# Fitting a helical minibinder to an Xcc1710-like domain

Target, an Xcc1710-like domain-containing protein from Burkholderiaceae: MQRGPPARRATAPRNAAHRPVPETPHTLPPRAAAGAPDGIPALKLHSSDPSNALNTFTAYGDGYIEINKVRYEQSLLVMPEGAVVPWDVARFEDLAPEHFARLLDLAPELVVFGSGNRLRFPHPRLTAVLAAQRIGVETMDIQAACRTYNILMAEGRKVAAALLIERD

Starting design, a 78-residue minibinder: MSEKEKRRIEILKEIEEIKEQMEIKIERTKKIIEFIDSGDLEKDEKFKKEYKQALENSLDYQEQVIEELKKELEELEQ

A model of the two together, with the target as the first chain:
Amino acid sequence: MQRGPPARRATAPRNAAHRPVPETPHTLPPRAAAGAPDGIPALKLHSSDPSNALNTFTAYGDGYIEINKVRYEQSLLVMPEGAVVPWDVARFEDLAPEHFARLLDLAPELVVFGSGNRLRFPHPRLTAVLAAQRIGVETMDIQAACRTYNILMAEGRKVAAALLIERD
Amino acid sequence: MSEKEKRRIEILKEIEEIKEQMEIKIERTKKIIEFIDSGDLEKDEKFKKEYKQALENSLDYQEQVIEELKKELEELEQ
Repeated sequence: MQRGPPARRATAPRNAAHRPVPETPHTLPPRAAAGAPDGIPALKLHSSDPSNALNTFTAYGDGYIEINKVRYEQSLLVMPEGAVVPWDVARFEDLAPEHFARLLDLAPELVVFGSGNRLRFPHPRLTAVLAAQRIGVETMDIQAACRTYNILMAEGRKVAAALLIERD
Repeated sequence: MSEKEKRRIEILKEIEEIKEQMEIKIERTKKIIEFIDSGDLEKDEKFKKEYKQALENSLDYQEQVIEELKKELEELEQ
């Protein structure tokens, strides 16, 4: 067994940290340069821009949802950026404060809670940890939650979807 | 402090926390609705209606929880 197989690859120290530059010349960021078709600039409207890889709900129904055409059949926490996170609760009656506390790590400005196929409200004790940080929780059935998330995400809001998907 | 008095303090604290949650929801909803008012009018109106209905349903539930706590408080005081 070898220890320290030093793979000192000439990793890219720089690319990641920069673009070709500041380029240069006194100028300003890419703008006009319209640059590169920009996977970048048009920015604020990047919801359809593949280079952003924003999480968008593309289908939703009983017992499942799809994010960017990938189907999920389990409860999820979803932010506009980043990986889709499994949410380890499968039944409404099993909700506990720590399930909502998990959202603190995501630091959203707002949570849209999808309570499943019918509207059920979490008791205020369950969401108090979020309220203490002034993070609002809006409760809807799962289809309305997905629609609301997509709209708010497309407007550039840091919204989280917390979706309960029950298997029985 | 008696056990009754401890419970009374807990109930009053919980009621105030719920009222704060309700205020957060109302304020947030106003801001979101104002933000959306400048878009595709037909789809924006459906979204606003659904979002306002979600707010109303949530406030009704929270008020129900407050009423249950107030009943418990009255029973303690008897």

The site ran from a loop and helix bearing the target's F121, H123, P124 and R125, across strands bearing L110 and V137 to M140, to a helix bearing R147, T148, I151 and E155. The binder lay against it with two helices. Helix 1 supplied mostly polar contacts, while helix 2 presented the aromatic residues F47, Y51 and Y61.

All structures and binding outcomes here are model predictions, and experiments might show something different. Each trial was compared with the best design so far, called the reference. Replacements always refer to binder residues.

## The surface around target P124

Trial 1 combined Q21->M/S58->W, and predicted binding was greatly reduced. In helix 1, Q21 had hydrogen-bonded to the backbone of target P124 and rested against A131. In helix 2, the small S58 had sat against target F121. The variant could not be placed reliably on the target. Methionine lacks glutamine's hydrogen-bonding amide, and tryptophan may have been too bulky, but either could have been responsible.

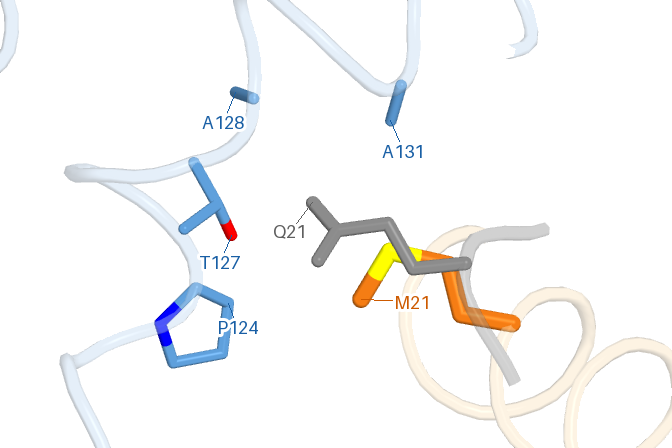
Q21->M near target P124, T127, A128 and A131, with the old side chain in gray, the new one in orange and target residues in blue, as in the other close-ups. These views use one predicted model apiece and draw its polar contacts as dashes; the text goes by what most predictions agree on, which may be fewer bonds.

With E14->S/Q62->H in trial 2, predicted binding was essentially unchanged. Serine gave up helix 1's salt bridge to target R125, while histidine in helix 2 settled against target P124, which glutamine had only grazed. A loss and a gain may have cancelled, or both may have been minor. The starting design remained the reference.

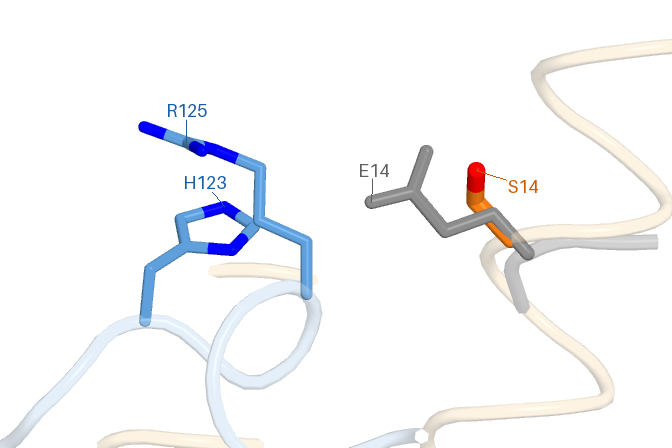
E14->S beside target H123 and R125.

Trial 3, Q21->L/K25->T, ranked far lower. Both original helix 1 residues had hydrogen-bonded to the target's backbone, Q21 at P124 and K25 at V137. Leucine's side chain cannot form such a bond, and threonine has much less reach than lysine. Losing these anchors could explain why no dependable binding arrangement emerged.

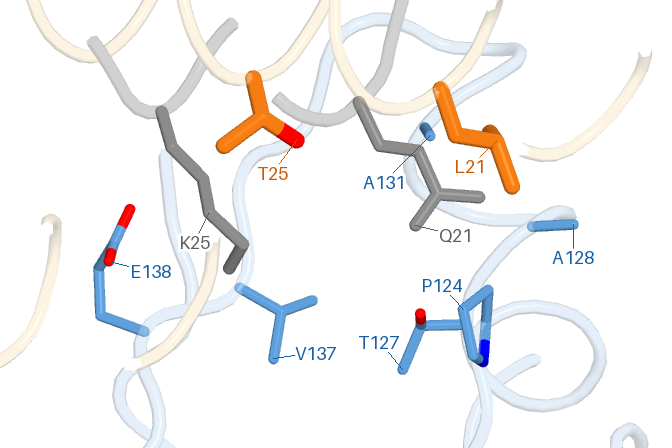
Q21->L/K25->T with target P124, T127, A128, A131, V137 and E138.

## The strands and the helices beside them

Y51->K, alone in trial 4, underperformed badly in silico. The tyrosine on helix 2 had covered target E138, M140 and T148, bridging a strand and a helix. A flexible, charged lysine probably covered that surface less well than a flat ring, although the variant's position was too uncertain to read contacts from.

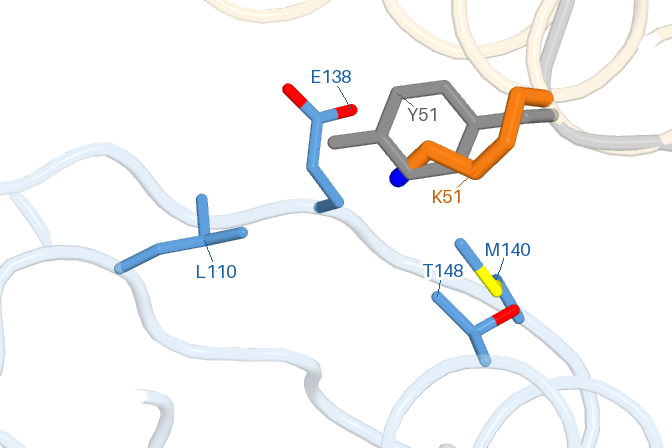
Y51->K near target L110, E138, M140 and T148, with the variant laid onto the earlier design's pose.

Trial 5 made the replacement F47->Y and ranked worse. This helix 2 ring still touched target T148 and I151, but the binder shifted, and the distant E14 lost its salt bridge to target R125. Binder R7 also left that arginine's vicinity, ending a like-charge encounter. The added hydroxyl may have been awkward to accommodate on a largely nonpolar patch.

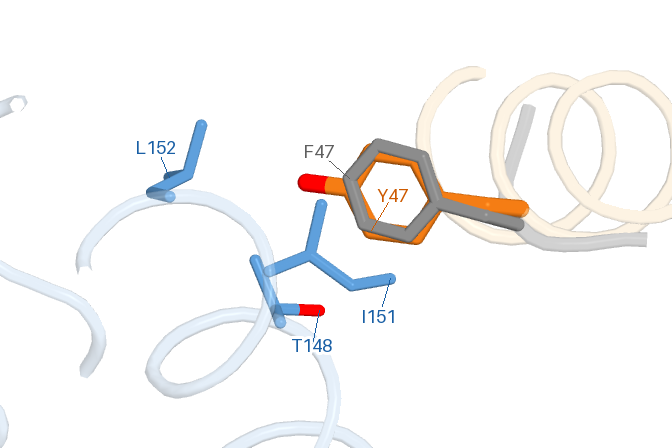
F47->Y beside target T148, I151 and L152.

The pair in trial 6, Q21->R/R28->Y, was expected to reduce affinity sharply. Besides changing Q21, it removed a helix 1 arginine that had hydrogen-bonded to the backbone of target E109 and leaned on L110. The model found no convincing placement. Arginine and tyrosine can both donate hydrogen bonds, but their shapes may have been unsuited to these backbone partners.

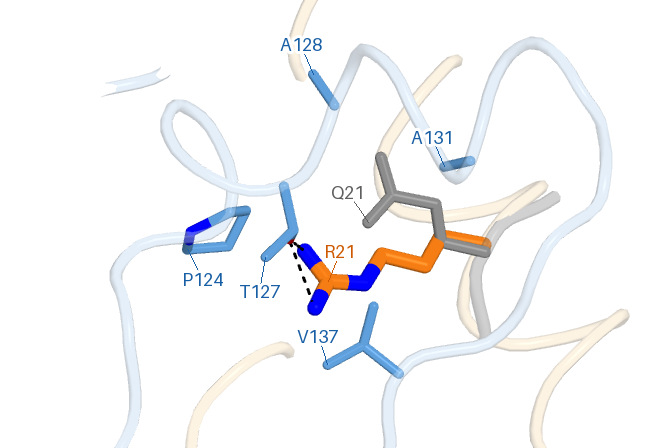
Q21->R with target P124, T127, A128, A131 and V137.

In trial 7, G39->R/Q62->H improved predicted binding. G39, at the end of helix 1, had made no lasting target contact, whereas arginine reached target E155 and formed a salt bridge. H62 again lay against target P124. The new charge pair is an appealing explanation, but neither replacement was tested alone. Both were carried into the new reference.

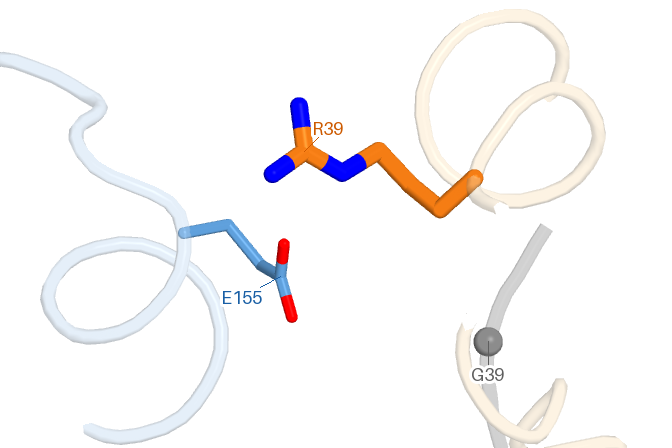
G39->R and target E155, with the old binder laid onto the new pose.

## The face of helix 2

Trial 8 introduced K46->N/Y61->E, which ranked far worse. Position 46 had no persistent target contact before or after. Y61 had lain against target F121 and H123, and glutamate kept only the contact with F121. Putting a charge where a ring had met other rings was the likelier cause, though an indirect effect of N46 could not be excluded.

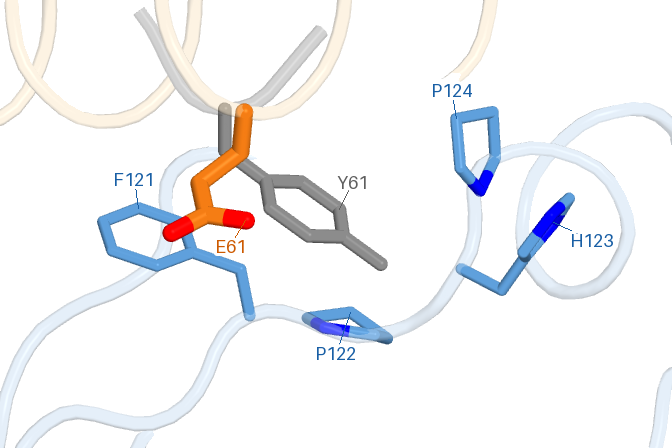
Y61->E near target F121, P122, H123 and P124.

Trial 9 applied Y51->K to the updated reference, and predicted binding fell steeply. Lysine touched and hydrogen-bonded to target T148 but gave up E138 and M140. The binder shifted, separating its F35 from target R157, its F47 from L152 and its A54 from M140. In this design, the new hydrogen bond apparently could not make up for the ring's broad coverage.

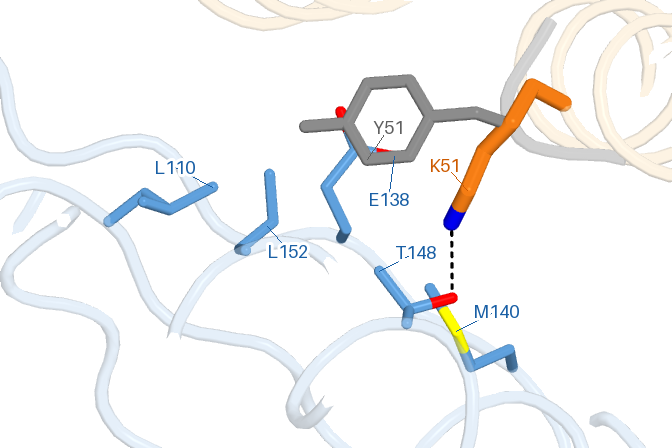
Y51->K among target L110, E138, M140, T148 and L152.

For trial 10, the replacements were E50->W/S58->V, and the variant ranked much lower. E50 had formed a salt bridge with target R147, which tryptophan cannot make. Valine added a branched side chain next to target F121 and is also a fairly poor helix former. With no trustworthy model of the complex, their effects could not be separated.

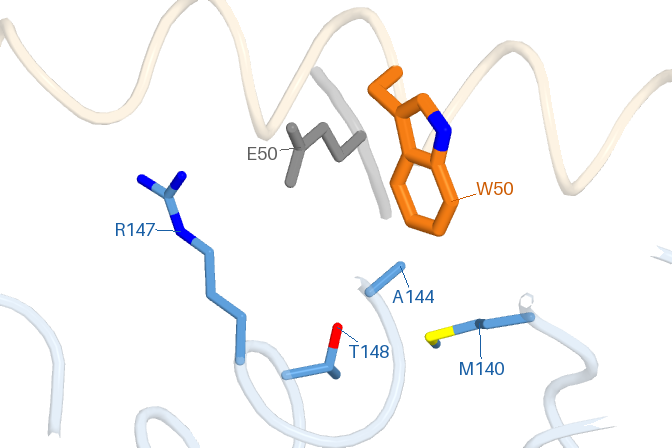
E50->W beside target M140, A144, R147 and T148.

Q64->M left predicted binding about the same in trial 11. Neither side chain engaged the target consistently from this spot on helix 2, so the extra hydrophobic surface seemingly had no partner. The reference kept glutamine.

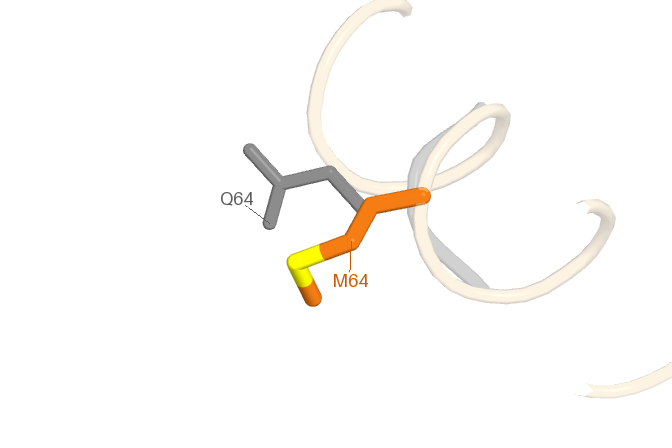
Q64->M, with no target residue close enough to be drawn.

Trial 12 returned to F47->Y, and the variant underperformed in silico. In this reference, phenylalanine touched target T148, I151 and L152. Tyrosine retained only I151, and binder R39 lost its salt bridge to target E155. As in trial 5, the hydroxyl seemed to disturb the fit beyond its own position.

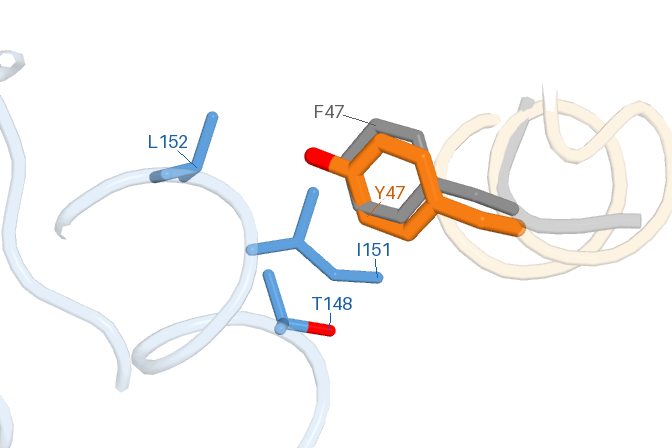
F47->Y with target T148, I151 and L152, the old binder laid onto the new pose.

## Along helix 1

I18->T, the sole replacement in trial 13, was expected to enhance affinity. Threonine preserved isoleucine's contact with target P124, and binder Q21, a helical turn away, gained a contact with target T127. The smaller side chain may have let the helix settle more closely. T18 became part of the reference.

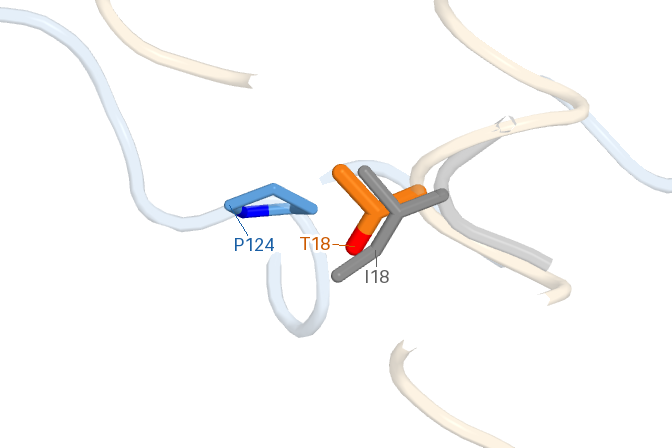
I18->T beside target P124.

Trial 14 paired F35->M/D40->G and outperformed the reference in silico. Methionine in helix 1 touched target E155 and R157, just as phenylalanine had, and loop position 40 stayed clear of the target. The contacts therefore did not explain the gain. Methionine's flexibility or glycine's freedom to turn might have helped, and both replacements were kept.

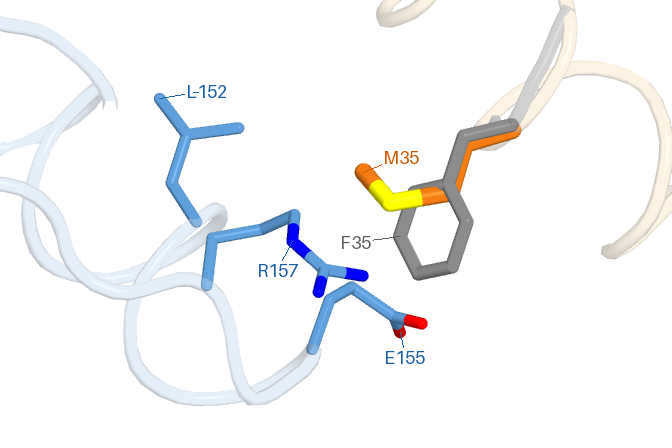
F35->M near target L152, E155 and R157, with the old binder laid onto the new pose.

After E14->R/Q21->A in trial 15, predicted binding was strongly reduced. The salt bridge to target R125 became a meeting of positive charges, although binder R7 no longer sat near that arginine. Alanine lost everything Q21 had provided: hydrogen bonds to target T127 and the P124 backbone, and close contact with P124, T127 and A131. Repulsion and the missing anchor could both have contributed.

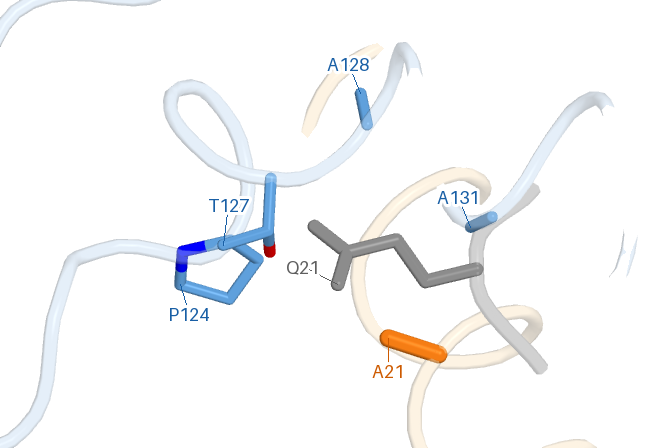
Q21->A with target P124, T127, A128 and A131.

## The rim and the middle of the interface

Trial 16 repeated Q64->M on the current reference and ranked about level with it. Glutamine had just brushed target R8, and methionine found no regular partner. The position again looked peripheral, and the replacement was not kept.

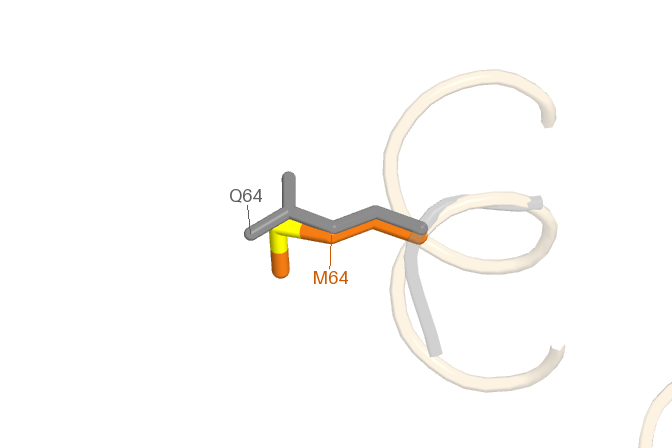
Q64->M with the old binder laid onto the new pose and no target residue near enough to draw.

In trial 17, E20->L/Y51->K left predicted binding roughly unchanged. On helix 1, leucine traded a salt bridge with target R134 for a nonpolar contact with A131. K51 hydrogen-bonded to target T148 but lost the ring's coverage. Binder A54 parted from target M140, while binder Y61 gained target P124.

Lysine had been very costly in trials 4 and 9, so L20 or the replacements accumulated since then may have compensated here. No variant distinguished these possibilities, and the reference stayed as it was.

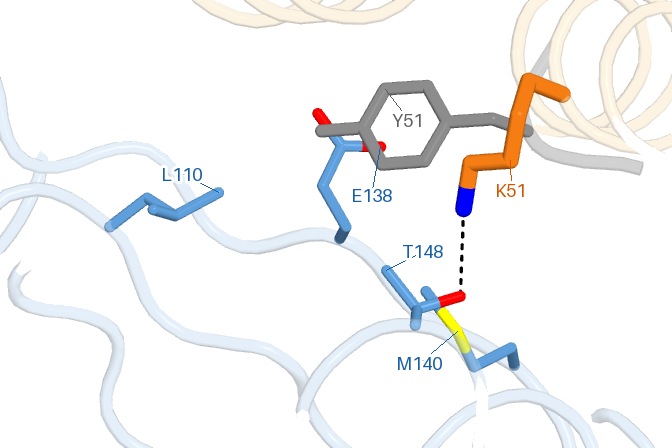
Y51->K near target L110, E138, M140 and T148.

Trial 18, E14->I/E27->K, ranked lower. Isoleucine still touched target R125 but could not pair with its charge, and lysine lost E27's salt bridge to target R134. Binder E20 also let go of R134, and binder Q21 lost its contact and backbone hydrogen bond with target P124. A new salt bridge from binder R28 to target E138 was apparently not enough to offset this. Removing acidic partners from both arginines may have loosened helix 1.

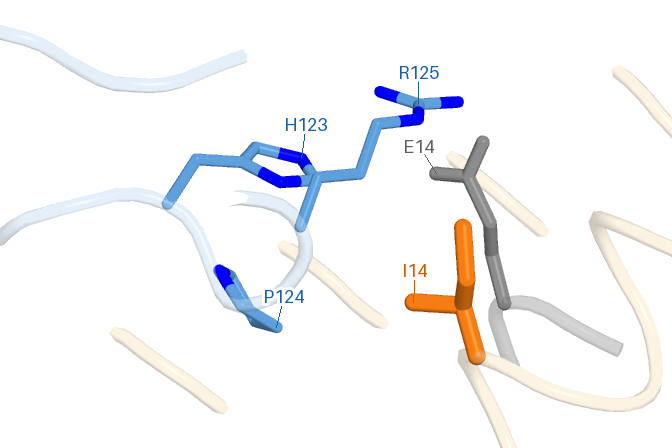
E14->I beside target H123, P124 and R125.

## What this target wants

The best design came from trial 14 and carried I18->T/F35->M/G39->R/D40->G/Q62->H. It ranked far higher than the start, with a confidently predicted interface.

Final design: MSEKEKRRIEILKEIEETKEQMEIKIERTKKIIEMIDSRGLEKDEKFKKEYKQALENSLDYHEQVIEELKKELEELEQ

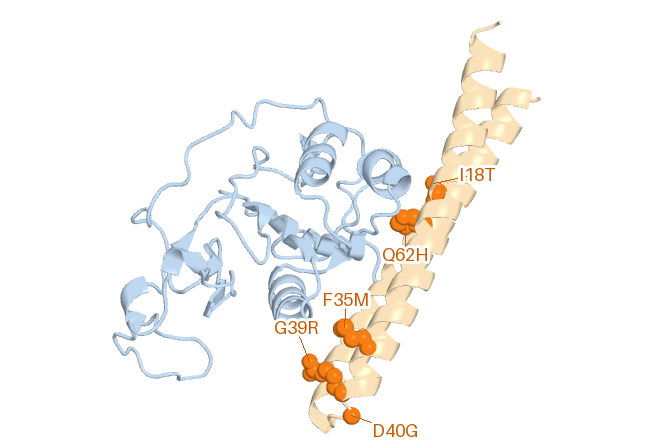
The final complex, with the target in pale blue, the binder in pale orange and side chains that differ from the start as orange spheres.

On binder helix 1, the predictions favor polar side chains that reach the target's backbone: Q21 to P124, K25 to V137 and R28 to E109. Every variant that replaced Q21 ranked far worse, though each also carried a second replacement. Nearby, binder position 18 did better with threonine than isoleucine.

They also favor complementary charges, with binder E14 facing target R125, E20 and E27 facing R134, E50 facing R147, and R39 facing E155. These pairs were never tested singly, and E14 could be given up without net cost alongside H62.

On helix 2, the favored residues are rings: binder F47 against target T148 and I151, Y51 across E138, M140 and T148, and Y61 against F121 and H123. The small S58 beside target F121 and H62 beside P124 fit this face, while M35 and G40 helped as a pair near the turn between the helices. Methionine at position 64 offered nothing.

The predictions argue against a hydroxyl on the ring at binder position 47, and more tentatively against larger side chains at 58, an acid at 61, or positive charges facing the target's arginines. Lysine at 51 is also best avoided, since it was tolerated in only one combination and brought no predicted gain.